The starting design is a 122-residue nanobody (VHH) modelled against a phage protein, where it lies mainly across the target's strands and adjoining loops.

Target sequence: MKNLEELKNRAIESGFKYAYGRFEEEVTPPHLIVTSPESDNFSADDKVFLKVNSLILELTTIKKDLEIENKIEENILYDVVWSKEETNIDDENVYNVSYFFEI

Starting design: QVQLQESGGGLVQAGGSLRLSCAASGTTIKNALMGWYRQAPGKERELVAGISFLGSTGYADSVKGRFTISRDNAKNTVYLQMNSLKPEDTAVYYCAVIRYLPDRRGEFEKYWGQGTQVTVSS

Here is the predicted structure of the unmutated complex.
């Protein structure tokens, strides 16, 4: 994977609702959001400083769904090194899987 | 409560070495972005070394080849090895950790240590 446009194309072609940063309107799970550290409390110098684009692909589902996770890992993130963290978001009654990777 | 504790600062002769440590508690550094910043008197805080989620590193030109950032996720600690120190490296050094918080709807939190003084005498 070379860039964010390729990431977006893979997500859409896999049938996911997808947004960078946030959706403009409320979207029901399952959905994907991609976030970059350079888009918030990082200064632009910090982002350029590391020479990589550090990304988080956030999967939100109503409950833990291994089939959806496998689909992401096999069809979207198949050519990058990634790490994941999982948590329940109790306030919203949803499940979150965050994939941490670099391009 | 997230806390970052820097240690390893002090007084050193030019050409000497110091190793700074930043131990985190109340959060994990796994999957965090981390950096060392410094602030000299009368100057703005500047980023001198950074390390990504998966270990990619970057350095300011002023320290490149002399400083090395590293992380030990098992010890929840980030390090800065400082070699060939110069009087211009005199500053308070701060550790920063940037964590992704999914329960904050995709927000990053940046945590700072209290700093450790490094003084390089000529």
């Amino acid at each position: 994977m070379k860039n964010l446009e390729e990431l977006k194309n893979r997500a859409i072609e896999s049938g996911f609702k997808y947004a960078y940063g946030r959706f403009e309107e409320e979207v029901t799970p399952p959905h994907l959001i991609v976030t970059s550290p350079e888009s918030d409390n990082f200064s632009a110098d910090d982002k350029v400083f590391l020479k990589v684009n550090s990304l988080i692909l956030e999967l939100t589902t109503i409950k833990k769904d291994l089939e959806i996770e496998n689909k992401i890992e096999e069809n979207i993130l198949y050519d990058v090194v990634w790490s994941k963290e999982e948590t329940n978001i109790d306030d919203e009654n949803v499940y979150n899987v965050s994939y941490f990777f670099e391009i | 409560q997230v806390q970052l504790q820097e240690s390893g600062g002090g007084l050193v002769q030019a050409g000497g070495s110091l190793r700074l440590s930043c131990a985190a508690s109340g959060t994990t550094i796994k999957n965090a972005l981390m950096g060392w910043y410094r602030q000299a008197p009368g100057k703005e805080r500047e980023l001198v070394a950074g390390i990504s989620f998966l270990g990619s590193t970057g350095y300011a030109d002023s320290v490149k080849g002399r400083f090395t950032i590293s992380r030990d996720n098992a010890k929840n600690t980030v390090y800065l090895q400082m070699n060939s120190l110069k009087p211009e490296d005199t500053a308070v050094y701060y550790c920063a950790v940037i964590r992704y918080l999914p329960d904050r709807r995709g927000e990053f939190e940046k945590y700072w240590g209290q700093g450790t003084q490094v003084t390089v005498s000529s």

All structures here are computed, and every effect on binding is a calculated estimate that no experiment has checked. Numbering is sequential along each chain, with no antibody scheme applied. Residues belong to the binder unless marked as the target's.

In CDR1, Asn31 hydrogen-bonds to target Ser83 and Glu85. CDR2 sets Phe53 and Leu54 against the strands around target Phe100 and Glu102. From CDR3, Tyr100 and Phe108 meet target Ile56, while Arg99 pairs with target Glu85. Framework residues Leu47 and Ala60 rest on target Phe49.

The first variant has glutamine in place of Leu33, which packs on target Pro37, and arginine in place of Ile98, which packs on target Phe42. The pair is predicted to be harmless but no help, so the start remains the running best. Gln33 takes over contact with target Phe42 and Arg98 forms a salt bridge with target Asp40, so gains and losses may cancel.

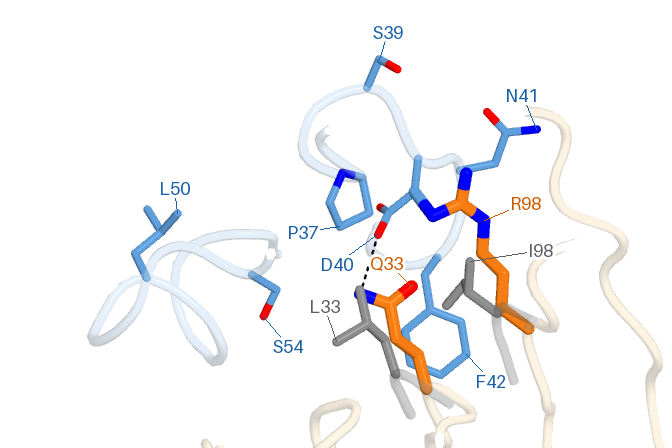
Glutamine at 33 and arginine at 98 near target Pro37, Asp40 and Phe42, with old side chains gray, new ones orange and target residues blue. In every panel, a dashed line is a polar contact in that particular model; the text goes by what most predictions agree on, which may be fewer bonds.

Next, glycine stands in place of both Asn31 and CDR2's Ser52, which hydrogen-bonds to target Glu102. This variant underperforms in silico. The glycines scarcely reach the target, and losing the side-chain hydrogen bonds at both sites is the likely cost.

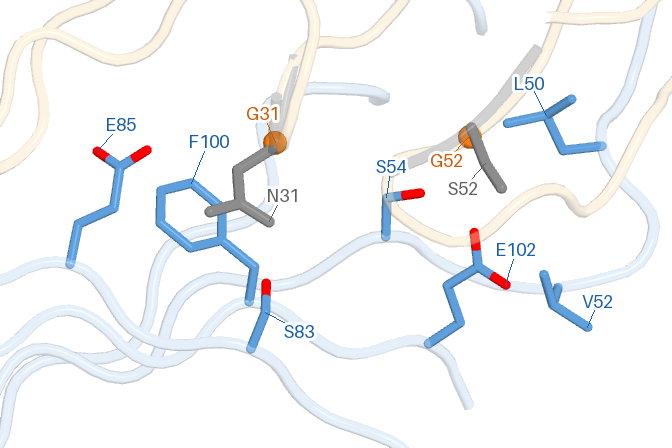
Glycines at 31 and 52 near target Ser83, Glu85 and Glu102.

Alanine in place of Leu33 comes with proline in place of Leu54, which packs on target Val81, Phe101 and Glu102 and hydrogen-bonds to the last through its backbone. The combination is predicted to be very harmful. No reliable binding arrangement emerges, so contacts cannot explain it, though proline may distort CDR2.

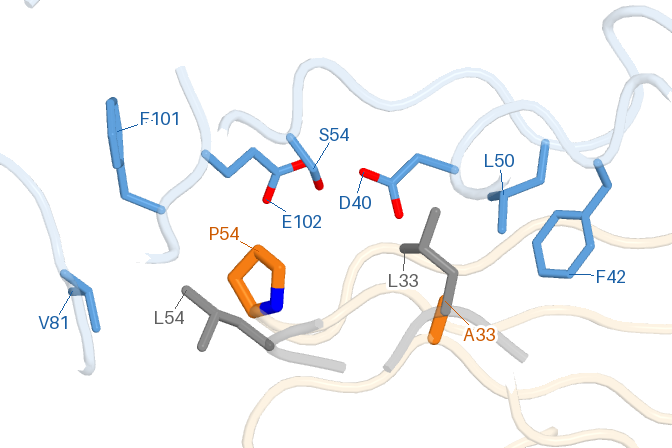
Proline at 54 and alanine at 33, with target Phe42, Val81 and Glu102.

Another variant puts histidine in place of Asn31, beside target Glu85, and aspartate in place of Phe108, which covers target Thr35, Ser36, Pro37 and Ile56. It underperforms badly in silico. The model finds no dependable pose; a charge on that largely nonpolar patch is a plausible cause, but histidine may contribute.

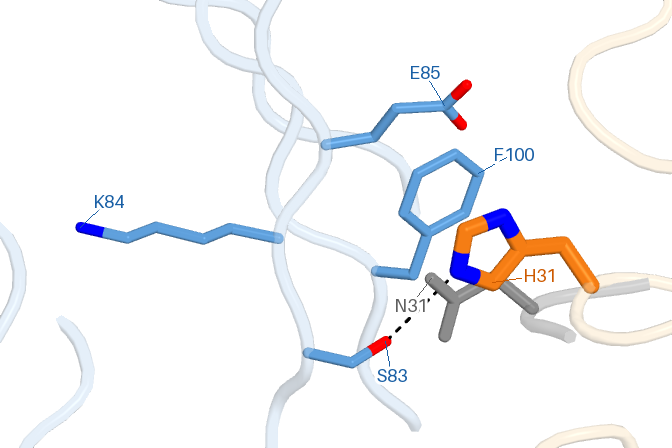
Histidine at 31 near target Ser83, Glu85 and Phe100.

With glycine in place of Leu33 and phenylalanine in place of Leu54, the residues on target Pro37 and Val81 change again. The prediction is that this is harmful. Phe54 keeps leucine's contacts and adds target Trp82 and Phe100, but Gly33 makes no lasting contact. The ring's extra packing may not repay the empty space at 33.

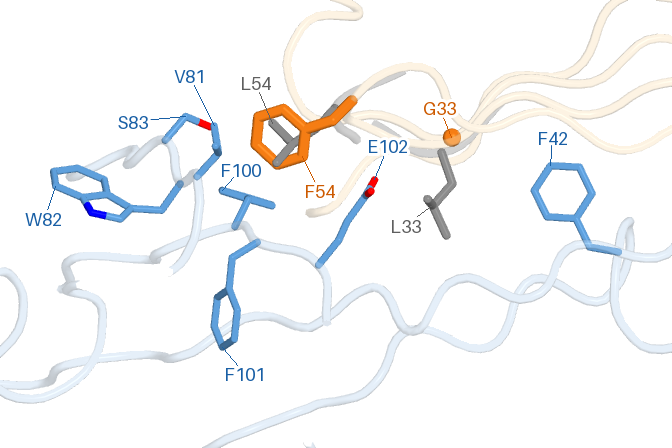
Phenylalanine at 54 and glycine at 33, with target Phe42, Trp82 and Phe100.

Isoleucine in place of Leu54, on target Val81 and Phe101, is paired with valine in place of Ile98, on target Phe42. These changes are predicted to be harmless, without gain, and are not kept. Ile54 retains target Val81 and Glu102, and Val98 packs on target Asn41 and Phe42. Both sites seem to tolerate a similar aliphatic residue.

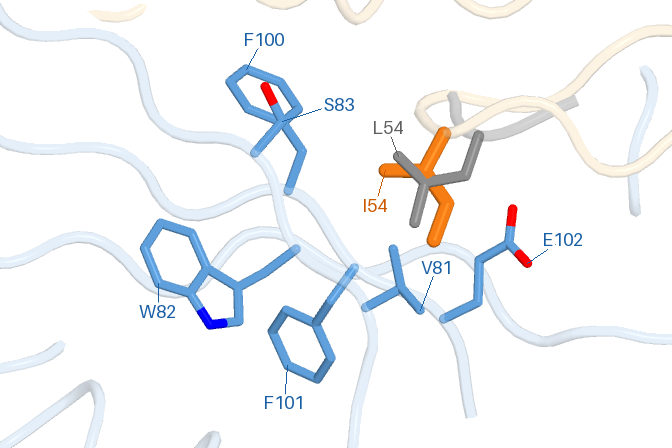
Isoleucine at 54 near target Val81, Phe101 and Glu102.

Serine goes in place of Leu33, and arginine in place of Phe53, which packs on target Ser54, Ile56 and Phe100. In silico, the result underperforms the start. Both new residues make polar contacts with target Asp40, but Arg53 keeps only target Phe100 from the old packing, and Asn31 and Leu54 lose hydrogen bonds. Reaching the acid apparently does not cover those losses.

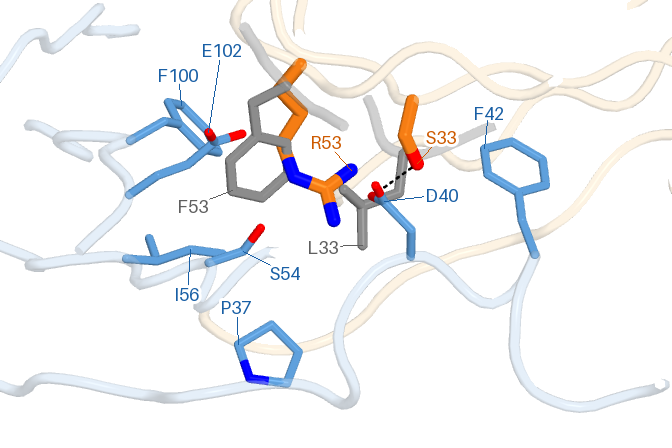
Arginine at 53 and serine at 33 near target Asp40, Ile56 and Phe100.

Aspartate in place of Asn31, the partner of target Ser83 and Glu85, accompanies leucine in place of CDR2's Gly58, which grazes target Phe49 and Leu50. Together they are predicted to be harmful. Leu58 packs on target Val48 and Leu50, but Asp31 sits close to target Glu85 and Arg99 loses its salt bridge there, suggesting repulsion between the acids.

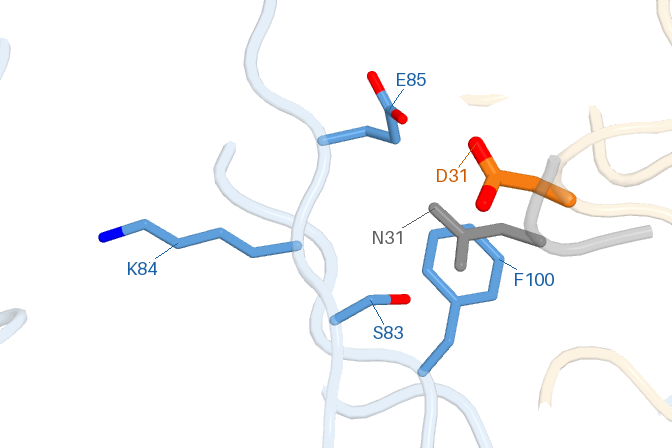
Aspartate at 31 near target Ser83 and Glu85.

The next variant has arginine in place of Leu33, on target Pro37, and glutamate in place of CDR2's Tyr59, which brushes target Phe49. It outperforms the start in silico, and both changes enter the running best. Arg33 forms a salt bridge with target Asp40, hydrogen-bonds to the backbone of target Asp40 and Asn41, and packs on target Phe42. Glu59 remains peripheral, so arginine's fit to this acidic loop is the likelier cause, though it is not tested alone. Leu54 also shifts from target Val81 to Phe100.

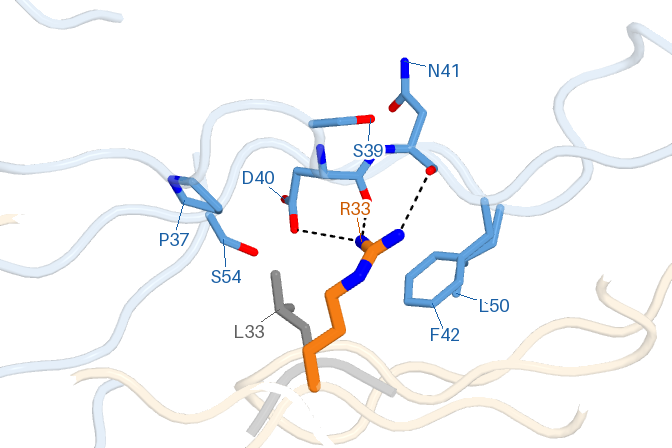
Arginine at 33 beside target Asp40, Asn41 and Phe42.

On that background come glycine in place of CDR2's Thr57, which hardly touches target Leu50, and tyrosine in place of Arg99, the partner of target Glu85. The predicted effect is strongly harmful. Tyr99 finds no stable contact, so the lost salt bridge is a likely cause; glycine may also loosen CDR2.

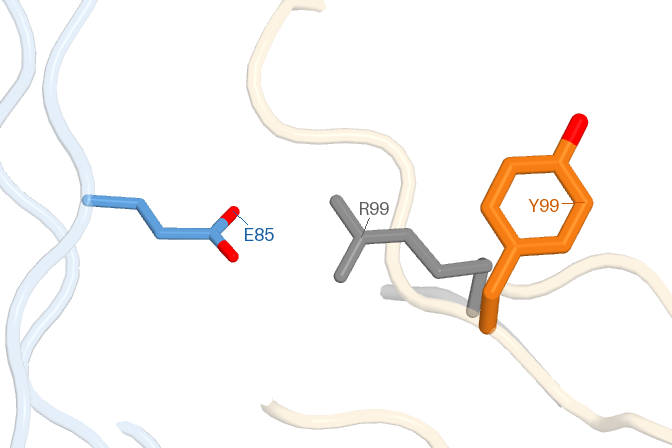
Tyrosine at 99 with target Glu85.

In CDR2, valine goes in place of Ile51, barely in reach of target Phe42, and asparagine in place of Leu54, now on target Phe100, Phe101 and Glu102. This variant underperforms the running best by a wide margin in silico. Val51 stays marginal, while Asn54 hydrogen-bonds to target Glu102 but leaves Phe100. A polar side chain probably suits this aromatic patch poorly.

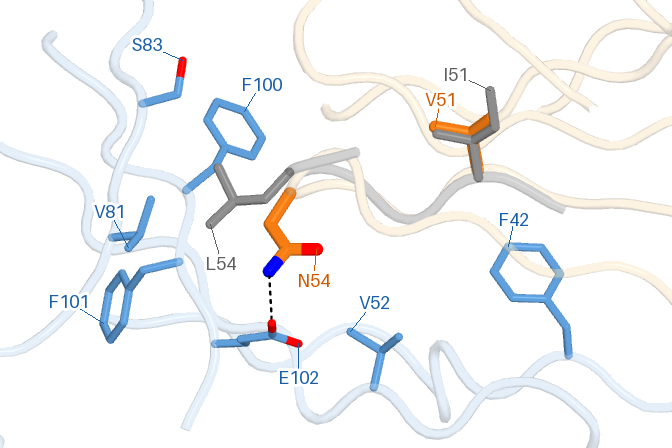
Asparagine at 54 and valine at 51, with target Phe42, Phe100 and Glu102.

Arginine in place of CDR2's Ser56, by now only skimming target Leu50 and Glu102, comes with serine in place of CDR3's Asp103, which skims target Ile89. The pair is predicted to be helpful and is carried forward. Arg56 forms a salt bridge with target Glu102 and a hydrogen bond to the backbone of target Lys51. Its reach and charge probably matter most, although Ser103, lightly touching target Glu58, also removes an acid from near another.

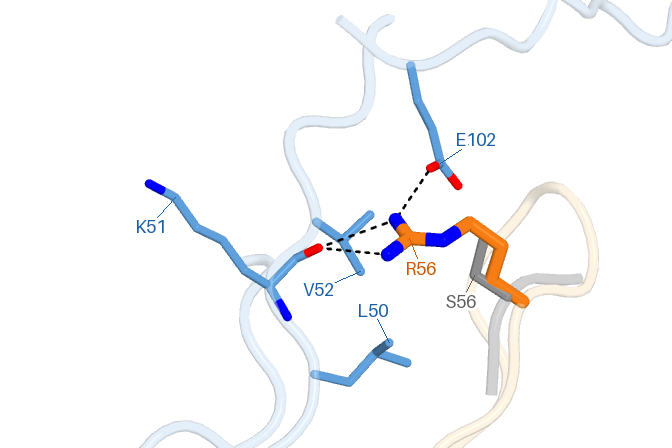
Arginine at 56 near target Lys51 and Glu102.

Tryptophan in place of Phe53, on target Phe100, is combined with tyrosine in place of Glu59, at the edge of target Phe49. The calculation rates this as very harmful. Trp53 touches more of the target, including Pro37 and Ile56, and Tyr59 stays peripheral, but Arg33 loses its hydrogen bonds to the target backbone. The larger ring may disturb that anchor.

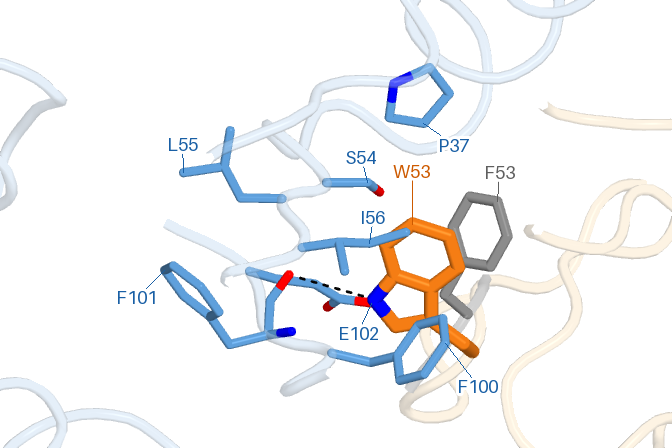
Tryptophan at 53 among target Pro37, Ile56 and Phe100.

In CDR3, alanine goes in place of Ser103, near target Glu58 and Ile89, and aspartate in place of Tyr100, which packs on target Thr35, Ile56, Ser98 and Phe100 and hydrogen-bonds to target Glu58. The variant falls far short, underperforming in silico. Ala103 packs on target Ile89, but Asp100 touches only target Pro37 and Ile56, and Arg33's backbone bonds shift. A short acid probably cannot replace both ring and hydroxyl.

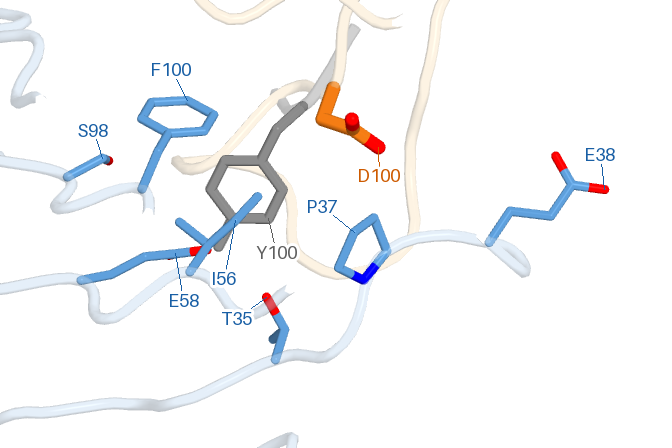
Aspartate at 100 near target Pro37, Ile56 and Glu58.

Phenylalanine in place of Arg33, which holds target Asp40 and Asn41, arrives with tyrosine in place of CDR3's Pro102, on target Asn96. This is predicted to be highly harmful. Phe33 packs broadly, including on target Pro37 and Phe42, and Tyr102 hydrogen-bonds to target Glu85. The added packing seems a poor trade for arginine's polar bonds.

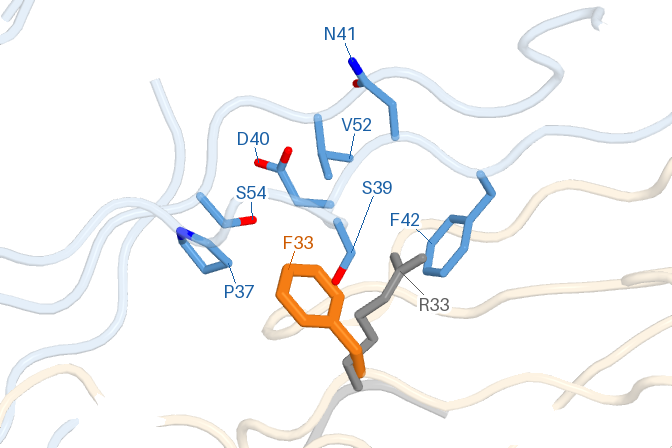
Phenylalanine at 33 near target Pro37, Asp40 and Phe42.

Phenylalanine in place of Arg33, at target Asp40, is then paired with methionine in place of Gly58, at the edge of target Phe49 and Leu50. In silico it underperforms severely. The binder shifts and both new residues settle on target Phe49, which suggests that arginine helps fix the orientation.

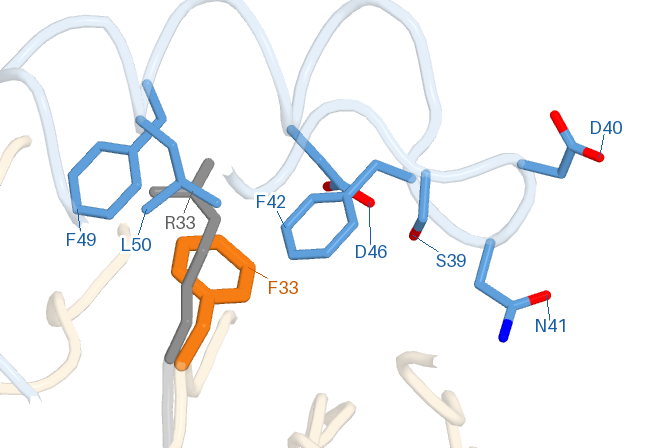
Phenylalanine at 33, with target Asp40, Phe49 and Leu50.

Another pairing has phenylalanine in place of Arg33 and histidine in place of Arg99, the partners of target Asp40 and Glu85 respectively. The changes are predicted to be very harmful. Phe33 just grazes target Glu38, and His99 has no consistent contact. Losing both salt bridges probably explains it, and every variant carrying Phe33 fares far worse, whatever accompanies it.

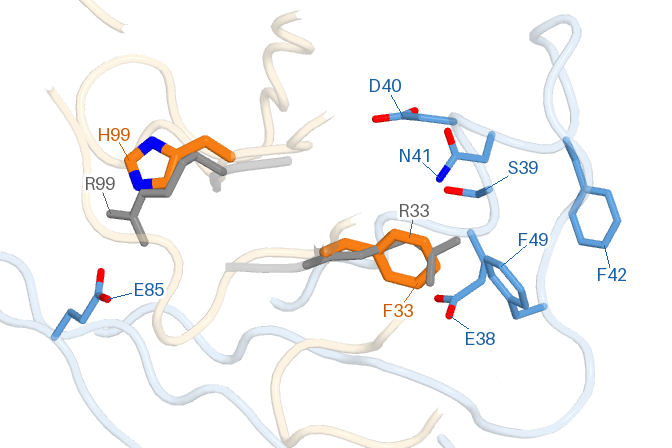
Phenylalanine at 33 and histidine at 99, with target Glu38, Asp40 and Glu85.

Threonine in place of CDR3's Arg105, now barely touching target Gly21, comes with methionine in place of Phe108, on target Thr35, Ser36, Pro37 and Ile56. This underperforms the running best in silico. Thr105 makes no steady contact and Met108 keeps only target Pro37, so a flat ring probably covers this patch better than a flexible chain.

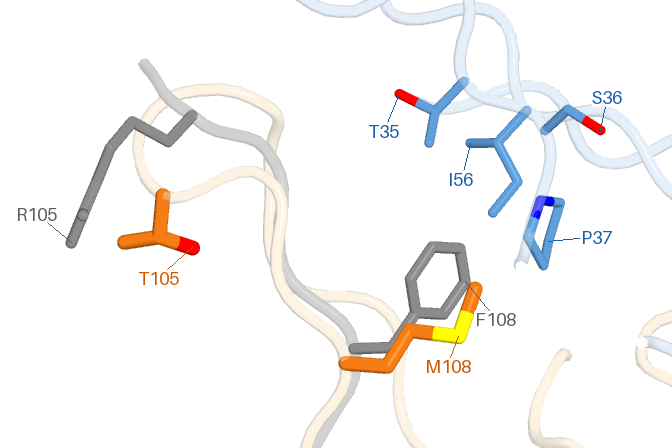
Methionine at 108 and threonine at 105, with target Thr35, Pro37 and Ile56.

Isoleucine in place of Leu54, here on target Trp82, Phe100, Phe101 and Glu102, is joined by proline in place of CDR3's Gly106, which has no regular contact. The variant outperforms the running best in silico and replaces it. Ile54 keeps those contacts except target Trp82, Pro106 packs on target Ile33, and Ser103's backbone hydrogen-bonds to target Glu58. Since isoleucine brought no gain in its earlier pairing, proline stiffening CDR3 is the likelier cause, though neither change is isolated.

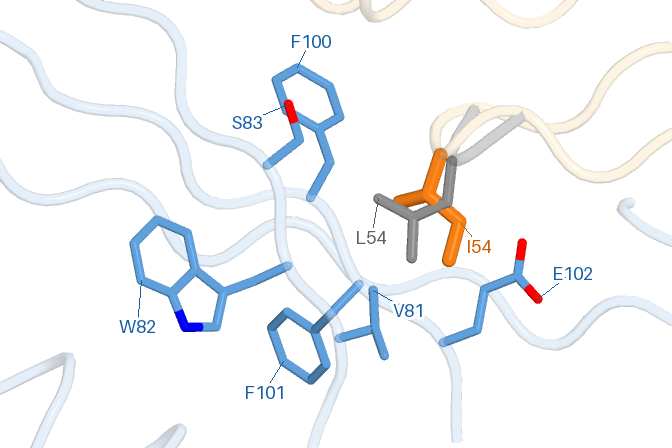
Isoleucine at 54 near target Phe100, Phe101 and Glu102.

That variant is the overall best, carrying Arg33, Ile54, Arg56, Glu59, Ser103 and Pro106. It far outperforms the start in silico, with a confidently predicted interface.

Final design: QVQLQESGGGLVQAGGSLRLSCAASGTTIKNARMGWYRQAPGKERELVAGISFIGRTGEADSVKGRFTISRDNAKNTVYLQMNSLKPEDTAVYYCAVIRYLPSRRPEFEKYWGQGTQVTVSS

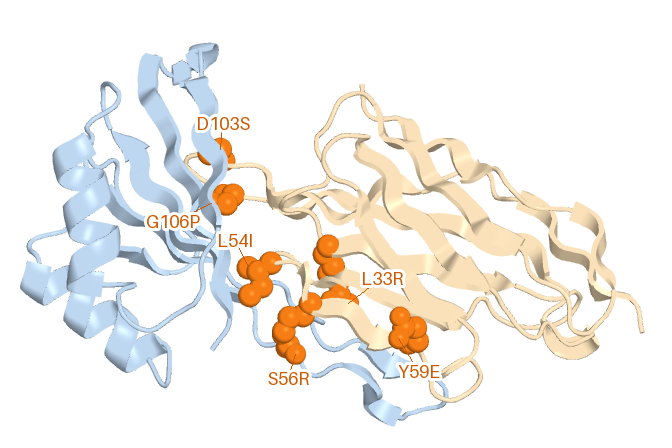
The final complex, with the target pale blue, the binder pale orange and side chains that differ from the start as orange spheres.

For this target, the predictions favor polar anchors around a nonpolar centre, although paired changes leave each position's share an inference. The anchors are arginines at binder positions 33, 56 and 99, facing target Asp40, Glu102 and Glu85, supported by neutral hydrogen-bonding residues at 31 and 52. The centre, on target Pro37, Ile56 and Phe100, favors phenylalanine at 53 and 108, tyrosine at 100 and leucine or isoleucine at 54. Proline at 106 appears to suit target Ile33.

The predictions disfavor acids at 31, 100 and 108, phenylalanine or very small residues at 33, proline or asparagine at 54, arginine or tryptophan at 53, and giving up Arg99. Extra contacts alone are a poor guide, since several variants add packing yet fare worse when an anchor is disturbed.